# Residue replacements in a nanobody against RcsB

The target was RcsB from Enterobacteriaceae, in the portion given here: MNNMNVIIADDHPIVLFGIRKSLEQIEWVNVVGEFEDSTALINNLPKLDAHVLITDLSMPGDKYGDS

The starting nanobody, numbered sequentially and not by an antibody scheme: QVQLVESGGGLVQAGGSLRLSCAASGRNSYFPYMGWFRQAPGKERESVAAIYTGSGYTHYADSVKGRFTISRDNSKNTVYLQMNSLKPEDTAVYYCAAIRRITSSGGETYDYWGQGTQVTVSS

Predicted complex (target, then binder):
């Protein structure tokens, strides 16, 4: 209910794994999406109920969408 | 621990209706994508319907389009399958399934499964 839905995106899988494991320690945070490229991120953003996007601006593909 | 619990199965005559429920409970029981599968005796488990719980976007197997409707109540972490115009061919154990997070690979690899509820449609 008051949980925070988070999407993480980074073209480096090890970085994504690290971010996800850190966020999983926070009980009120839900990682609902995890993407390695901006195309997959942009295609899935409108389908997900996300409050926060954590992303690397240097990720390949198009620029990511807004939050 | 996350748990998916199906309910609403039973015996119904052909042409009848049933409404299945799948309640998600436990720590971190929000799922961005949930679905229903079914398995008849001697057959492979097959996808029936799925929903993005955030947007409400849905997908249906061709065999159930127009007869089945998936919906959700996010305040209860529950998805429903309304099954109308039931046929004997719909007889199966129905399973709820959920994906913890959507990834770039995009496959239908479901992380969590319920124990199933029997639906029997008599002629």
């Amino acid at each position: 209910m008051n949980n925070m839905n988070v999407i993480i995106a980074d073209d480096h899988p090890i970085v994504l794994f690290g971010i996800r494991k850190s966020l999983e320690q926070i009980e009120w945070v839900n990682v609902v999406g995890e993407f390695e490229d901006s195309t997959a991120l942009i295609n899935n953003l409108p389908k997900l109920d996300a409050h926060v996007l954590i992303t690397d601006l240097s990720m390949p593909g198009d620029k990511y969408g807004d939050s | 621990q996350v748990q998916l619990v199906e309910s609403g199965g039973g015996l119904v005559q052909a042409g009848g209706s049933l409404r299945l429920s799948c309640a998600a409970s436990g720590r971190n029981s929000y799922f961005p994508y949930m679905g229903w599968f079914r398995q008849a005796p001697g057959k492979e488990r097959e996808s029936v319907a799925a929903i993005y719980t955030g947007s409400g976007y849905t997908h249906y197997a061709d065999s159930v389009k127009g007869r089945f409707t998936i919906s959700r109540d996010n305040s209860k972490n529950t998805v429903y399958l309304q099954m109308n115009s039931l046929k004997p061919e719909d007889t199966a154990v129905y399973y709820c399934a959920a994906i913890r997070r959507i990834t770039s690979s995009g496959g239908e690899t479901y992380d969590y499964w319920g124990q199933g509820t029997q639906v029997t449609v008599s002629s």

All structures and effects on binding described here came from computational prediction, not from measurement.

## Y57I + G106S

Binding with Y57I + G106S was predicted to improve. In the binder's CDR2, isoleucine only brushed target K47, as tyrosine had, and position 106 in CDR3 made no lasting contact as glycine or serine. Elsewhere, binder R27 came to rest against target E27. These contacts left the gain largely unexplained, and neither replacement could be credited alone. This candidate became the current lead.

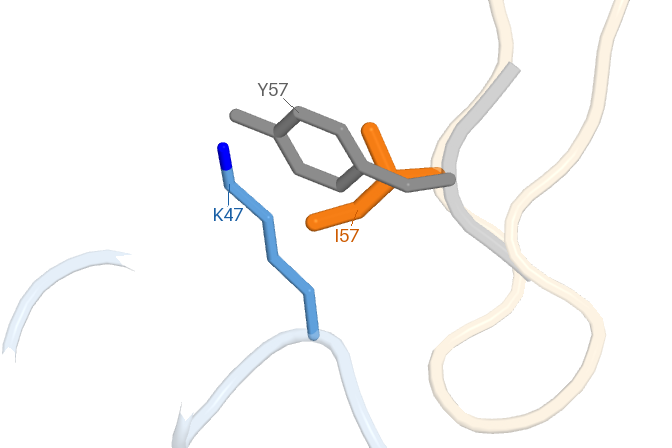
Y57I near target K47, with the old side chain in gray, the new one in orange and the target in blue. Each close-up shows one of several predicted models, with close polar atoms joined by dashes; the text counts only contacts that most of the models share.

## N28G + R101H

The N28G + R101H variant's predicted grip was far looser than the current lead's. In CDR3, R101 had lain against target R20, V31 and V32 and formed a salt bridge with E24. Histidine, shorter and mostly uncharged, hydrogen-bonded to the V31 backbone but lost E24 and V32. That seemed the likelier cause, since the CDR1 replacement gave up only faint contacts with target E27 and N30. Neither was kept.

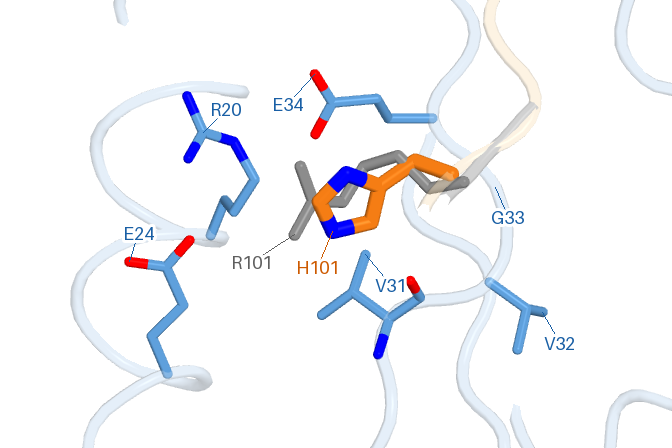
R101H with target R20, E24 and V31 through E34.

## R101K

In the R101K variant, predicted recognition of the target was far poorer. Lysine kept the positive charge and remained near the like-charged target R20, but its salt bridge went to E34 instead of E24. Charge alone was therefore not enough. Arginine's longer reach and flat guanidinium group probably let it lie along R20 while pairing with E24. The current lead kept R101.

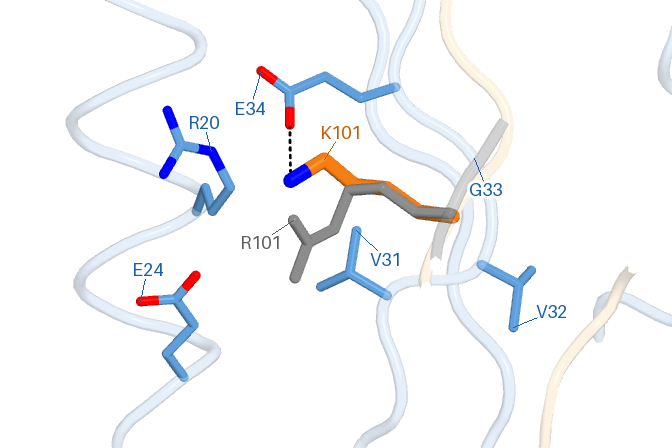
R101K with target R20, E24 and V31 through E34.

## R27L + S55I

When R27L + S55I was made, predicted recognition deteriorated sharply. Binder R27 had formed a salt bridge with target E27, and S55 had hydrogen-bonded to the backbone of target K47. Neither hydrophobic side chain could supply those polar interactions, but the candidate could not be placed reliably on the target, so its contacts were unknown. It was dropped.

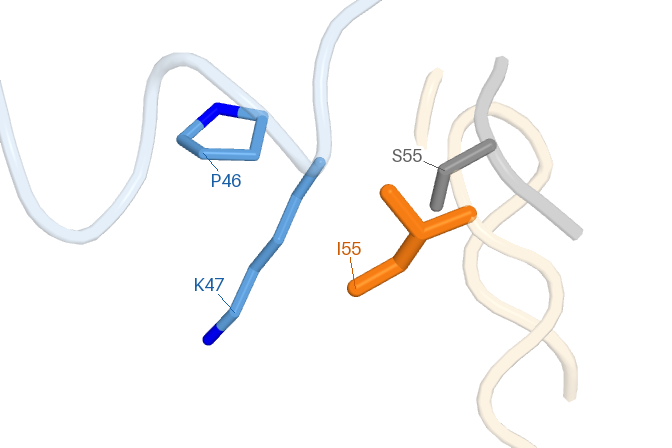
S55I with target P46 and K47.

## R100Y + S104A

Modelled binding with R100Y + S104A worsened. Position 100 in CDR3 stayed marginal, with tyrosine grazing target E24 and V31. S104 had made a backbone-to-backbone hydrogen bond with target E34 and another bond to the E36 backbone, whereas alanine only skimmed E34, F35 and A40. Because alanine can still form backbone bonds, their loss suggested that the loop had shifted, perhaps for want of the hydroxyl. Binder R27 also lost target E27. The current lead stood.

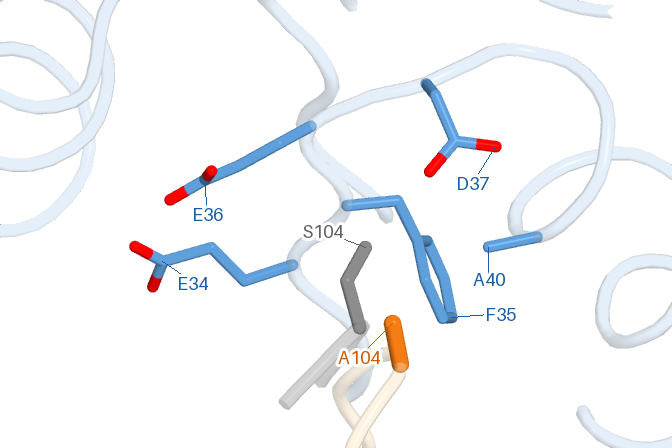
S104A with target E34 through D37 and A40.

## I57Y + R101K

The I57Y + R101K variant's computed grip was much looser than before. The restored tyrosine at 57 sat clear of the target, and K101 again paired with target E34 instead of E24. Since R101K alone had caused a large drop, it was probably the main cause here too. Both replacements were discarded.

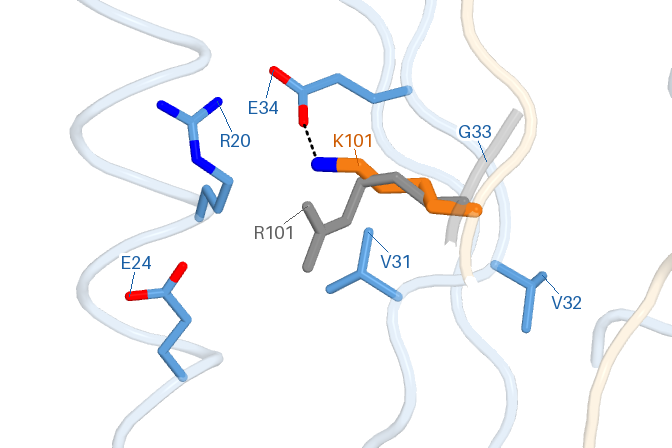
R101K, from the I57Y + R101K candidate, with target R20, E24 and V31 through E34.

## Y30F + S55G

In the Y30F + S55G variant, modelled recognition was poorer. In CDR1, Y30 had leaned on target N5 and V32; without the hydroxyl, the ring met N5 and N30. Glycine at 55 lost serine's hold on target K47 and merely grazed P46. Binder R27, N28 and G54 gained hydrogen bonds to the target backbone, but these apparently did not compensate. The candidate was set aside.

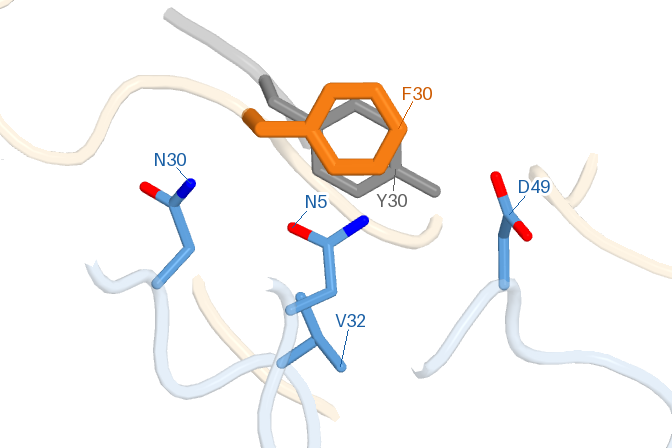
Y30F with target N5, N30, V32 and D49.

## P32L + S55R

Once P32L + S55R was introduced, expected recognition declined. Leucine in CDR1 kept proline's contact with target V32 and reached L48, a reasonable hydrophobic match. Arginine at 55 formed a salt bridge with target D49 but gave up serine's contacts with K47. That exchange may have been unfavorable, although the two replacements could not be separated. Neither was carried forward.

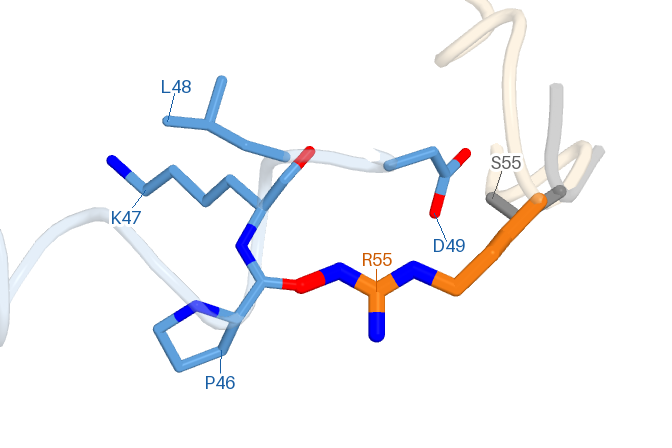
S55R with target P46 through D49, the old binder being superimposed on the new pose.

## P32V

Binding with P32V was predicted to hold about steady. Like leucine, the binder's new valine touched both target V32 and L48, and binder Y30, T103 and S104 gained contacts nearby. The position evidently accepted a small branched hydrophobe, but the extra contact brought no clear benefit. The current lead was unchanged.

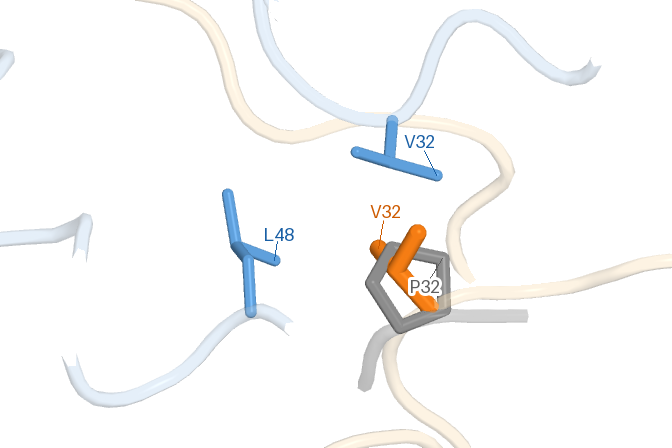
P32V with target V32 and L48.

## P32V + Y110F

The P32V + Y110F variant's predicted grip was tighter than before. Valine again met target V32 and L48, while binder Y30 gained a hydrogen bond to target N5 and binder I102 reached L48. Position 110 in CDR3 had no persistent contact as either aromatic residue. Because P32V alone had been neutral, the gain pointed to Y110F or the combination, possibly through an effect on loop shape. This candidate became the current lead.

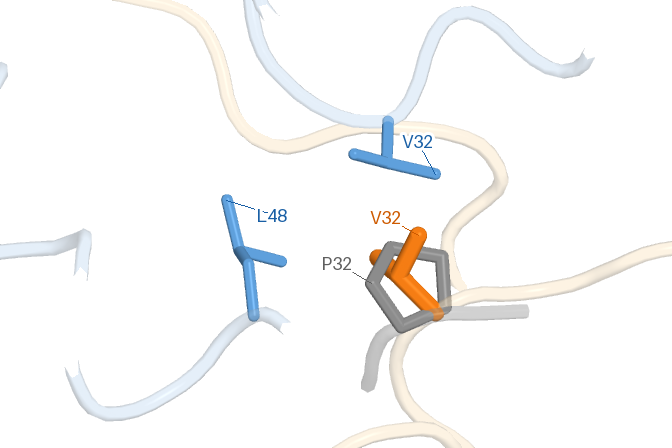
P32V, from the P32V + Y110F candidate, with target V32 and L48.

## R101N + S104T

In the R101N + S104T variant, computed recognition was much poorer. Asparagine kept the hydrogen bond that R101 now made to the target's V31 backbone, but, short and neutral, it lost both R20 and E24. Threonine preserved serine's bonds to target E34 and E36, while losing touch with F35. Position 101 was thus the likelier source of the damage, and the pair was rejected.

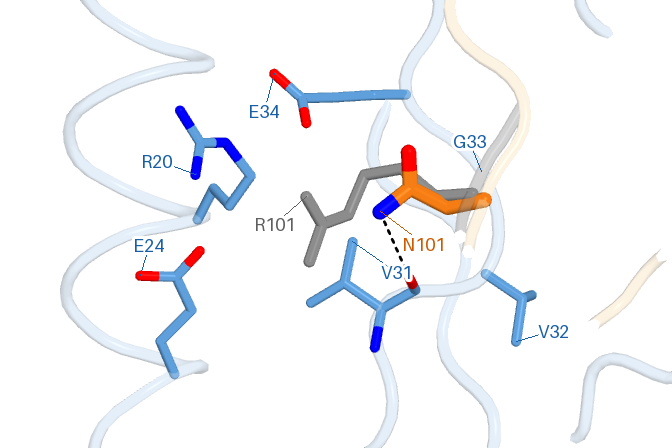
R101N with target R20, E24 and V31 through E34.

## Y33R

With Y33R in place, recognition was predicted to improve. Neither tyrosine nor arginine at this CDR1 position made a sustained contact with the target, so direct interactions did not account for the result. Added positive charge might have suited the target's acidic surface, or the side chain might have influenced neighboring loops. Y33R joined the current lead.

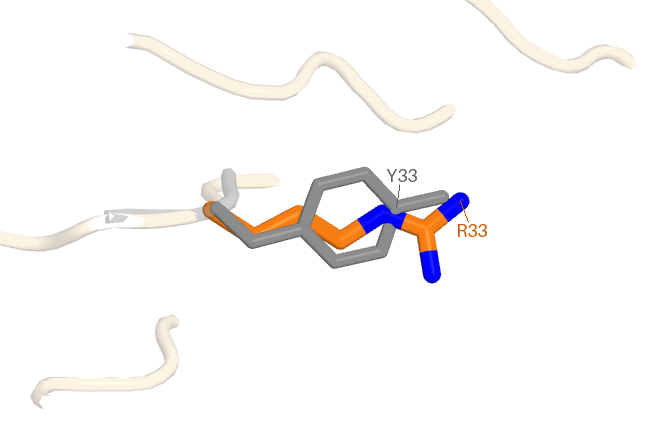
Y33R, with no target residue near enough to be drawn.

## I57R + E108D

Predicted binding with I57R + E108D worsened. Arginine at 57 lost isoleucine's slight contact with target P46. In CDR3, aspartate retained the salt bridge that E108 made with target K47. The shorter acid may have held it less comfortably, or arginine may have added unwelcome charge near that lysine, but the contacts did not settle the matter. The current lead stayed.

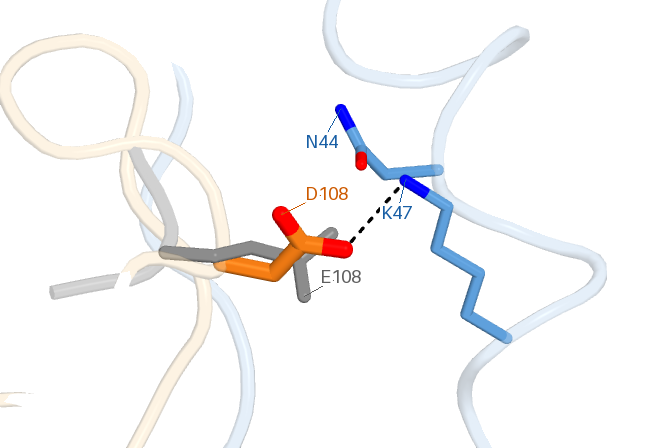
E108D with target N44 and K47.

## G54R + S55T

The G54R + S55T variant's modelled grip was looser than before. G54 in CDR2 had only brushed target D49, whereas arginine lay across K47, L48 and D49 and hydrogen-bonded to the P46 and L48 backbones. Threonine, however, lost serine's contact with K47. The new interactions may not have repaid that loss or the cost of replacing a flexible glycine. Neither replacement was retained.

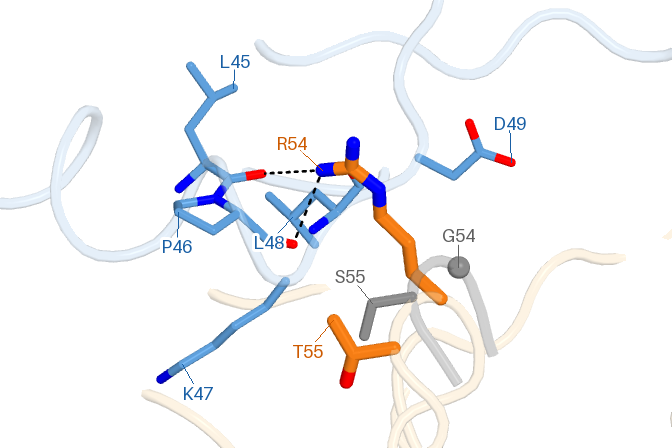
G54R + S55T with target L45 through D49.

## Y30S + R101M

In the Y30S + R101M variant, recognition was predicted to be far poorer. Serine was too small to cover target N5, N30 and V32 as tyrosine had. Methionine still lay against target R20, V31 and V32, but lacked the E24 salt bridge and the hydrogen bond to V31. A long nonpolar chain seemed an inadequate substitute for arginine, although losing the ring may also have mattered. The candidate was dropped.

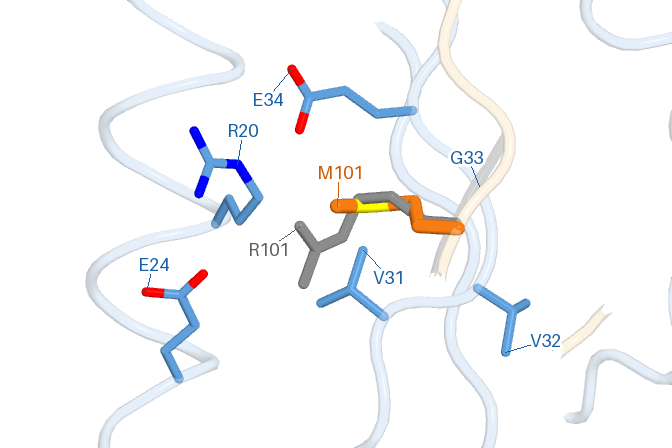
R101M with target R20, E24 and V31 through E34.

## Y52L + T103H

When Y52L + T103H was made, modelled recognition deteriorated greatly. Leucine in CDR2 still touched target K47, and histidine in CDR3 still touched target E34. Their neighbors fared less well: binder S55 lost K47, and binder S104 lost its close fit against E36. The altered shapes may have disturbed both loops, though these changes hardly explained so large a drop. The current lead stood.

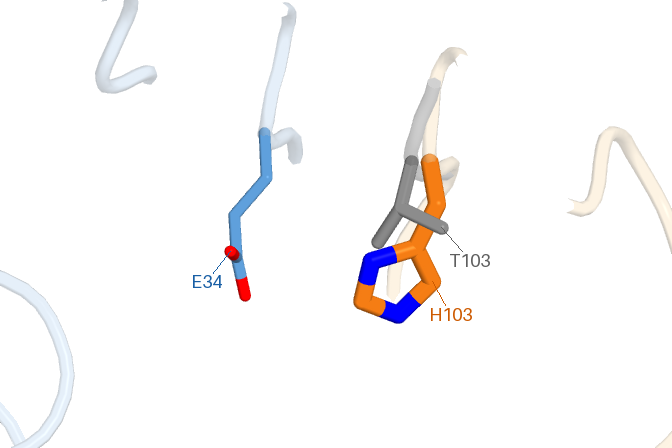
T103H with target E34.

## Y52R

Binding with Y52R was computed to worsen. Arginine remained against target K47, and binder R33 gained a hydrogen bond to that residue's backbone, but S55 again lost its contact. An aromatic face can cradle a lysine side chain, whereas arginine brings a like charge. The lack of a ring was also shared with the earlier leucine candidate. Tyrosine was kept.

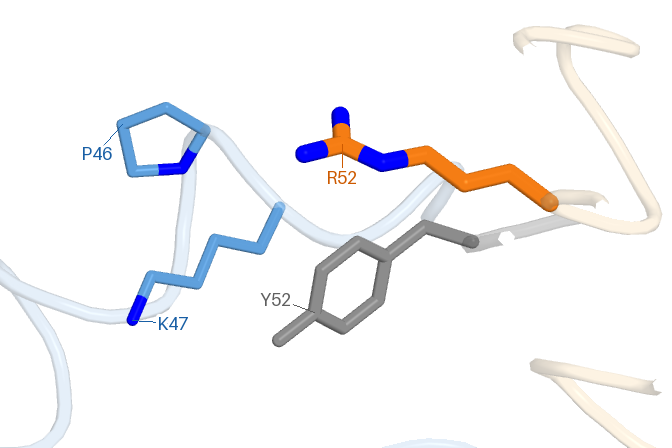
Y52R with target P46 and K47.

## G54R + I102N

The G54R + I102N variant's expected grip was far looser than before. This time R54 formed a salt bridge with target D49. Binder I102 had nestled against target F35, K47 and L48 while pairing its backbone with V32 and E34. Asparagine kept that pairing and hydrogen-bonded to target N44, but lost K47 and put a polar amide beside F35 and L48. That mismatch plausibly hurt, though G54R could have contributed. Both were discarded.

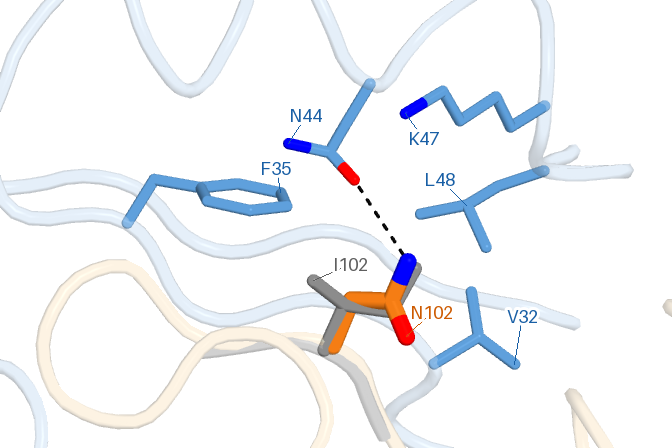
I102N with target V32, F35, N44, K47 and L48.

## E108W

In the E108W variant, predicted recognition was poorer. Tryptophan gave up the salt bridge with target K47 and found no stable contact in its place. Binder I102 also lost target L48, and S104 lost F35. The acid probably helped secure CDR3 against the target, so the current lead kept E108.

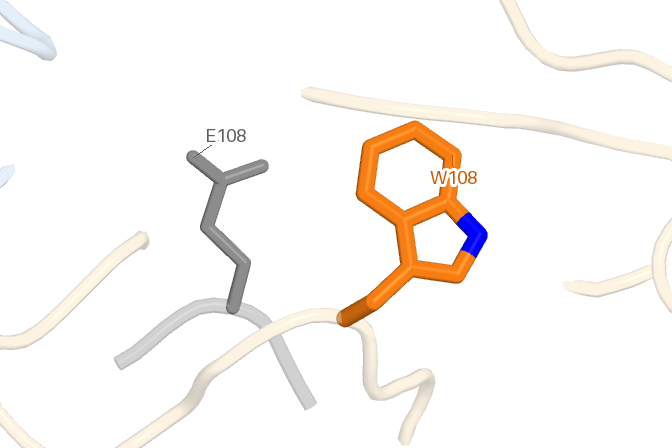
E108W, with the old binder superimposed on the new pose and no target residue near enough to be drawn.

## The best design

The best design carried P32V + Y33R + Y57I + G106S + Y110F. It had a confidently modelled interface and was predicted to bind far better than the starting nanobody.

Its sequence: QVQLVESGGGLVQAGGSLRLSCAASGRNSYFVRMGWFRQAPGKERESVAAIYTGSGITHYADSVKGRFTISRDNSKNTVYLQMNSLKPEDTAVYYCAAIRRITSSSGETFDYWGQGTQVTVSS

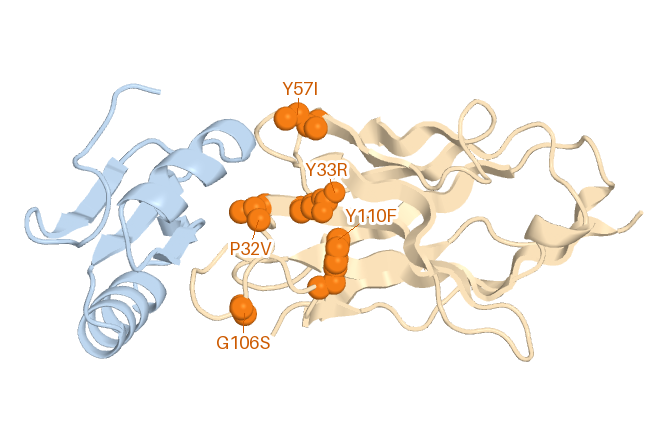
The whole final complex, with the target in pale blue, the binder in pale orange and side chains that differ from the start as orange spheres.

## What this target wants from a binder

The predictions favored a CDR3 lying along the target's V31 to E36 stretch, held by backbone hydrogen bonds from binder positions 102 and 104. Arginine at 101, reaching target E24, was the clearest preference, since every candidate replacing it fared far worse. Paired replacements suggested, less firmly, a hydrophobic side chain at 102 against target F35 and L48, threonine at 103 and a small hydroxyl-bearing residue at 104.

Around target K47, the predictions favored tyrosine at binder position 52, glutamate at 108 and, more tentatively, glycine at 54 and serine at 55. In CDR1, they leaned toward tyrosine at 30 and accepted proline or valine at 32 against target V32.

The changes to avoid were those that gave up the E24 or K47 salt bridges, removed the ring at 52 or, probably, made 102 polar. Candidates that added an arginine reaching target D49 also fared worse. The predicted gains came with these central residues preserved and with replacements at positions that had little direct contact with the target.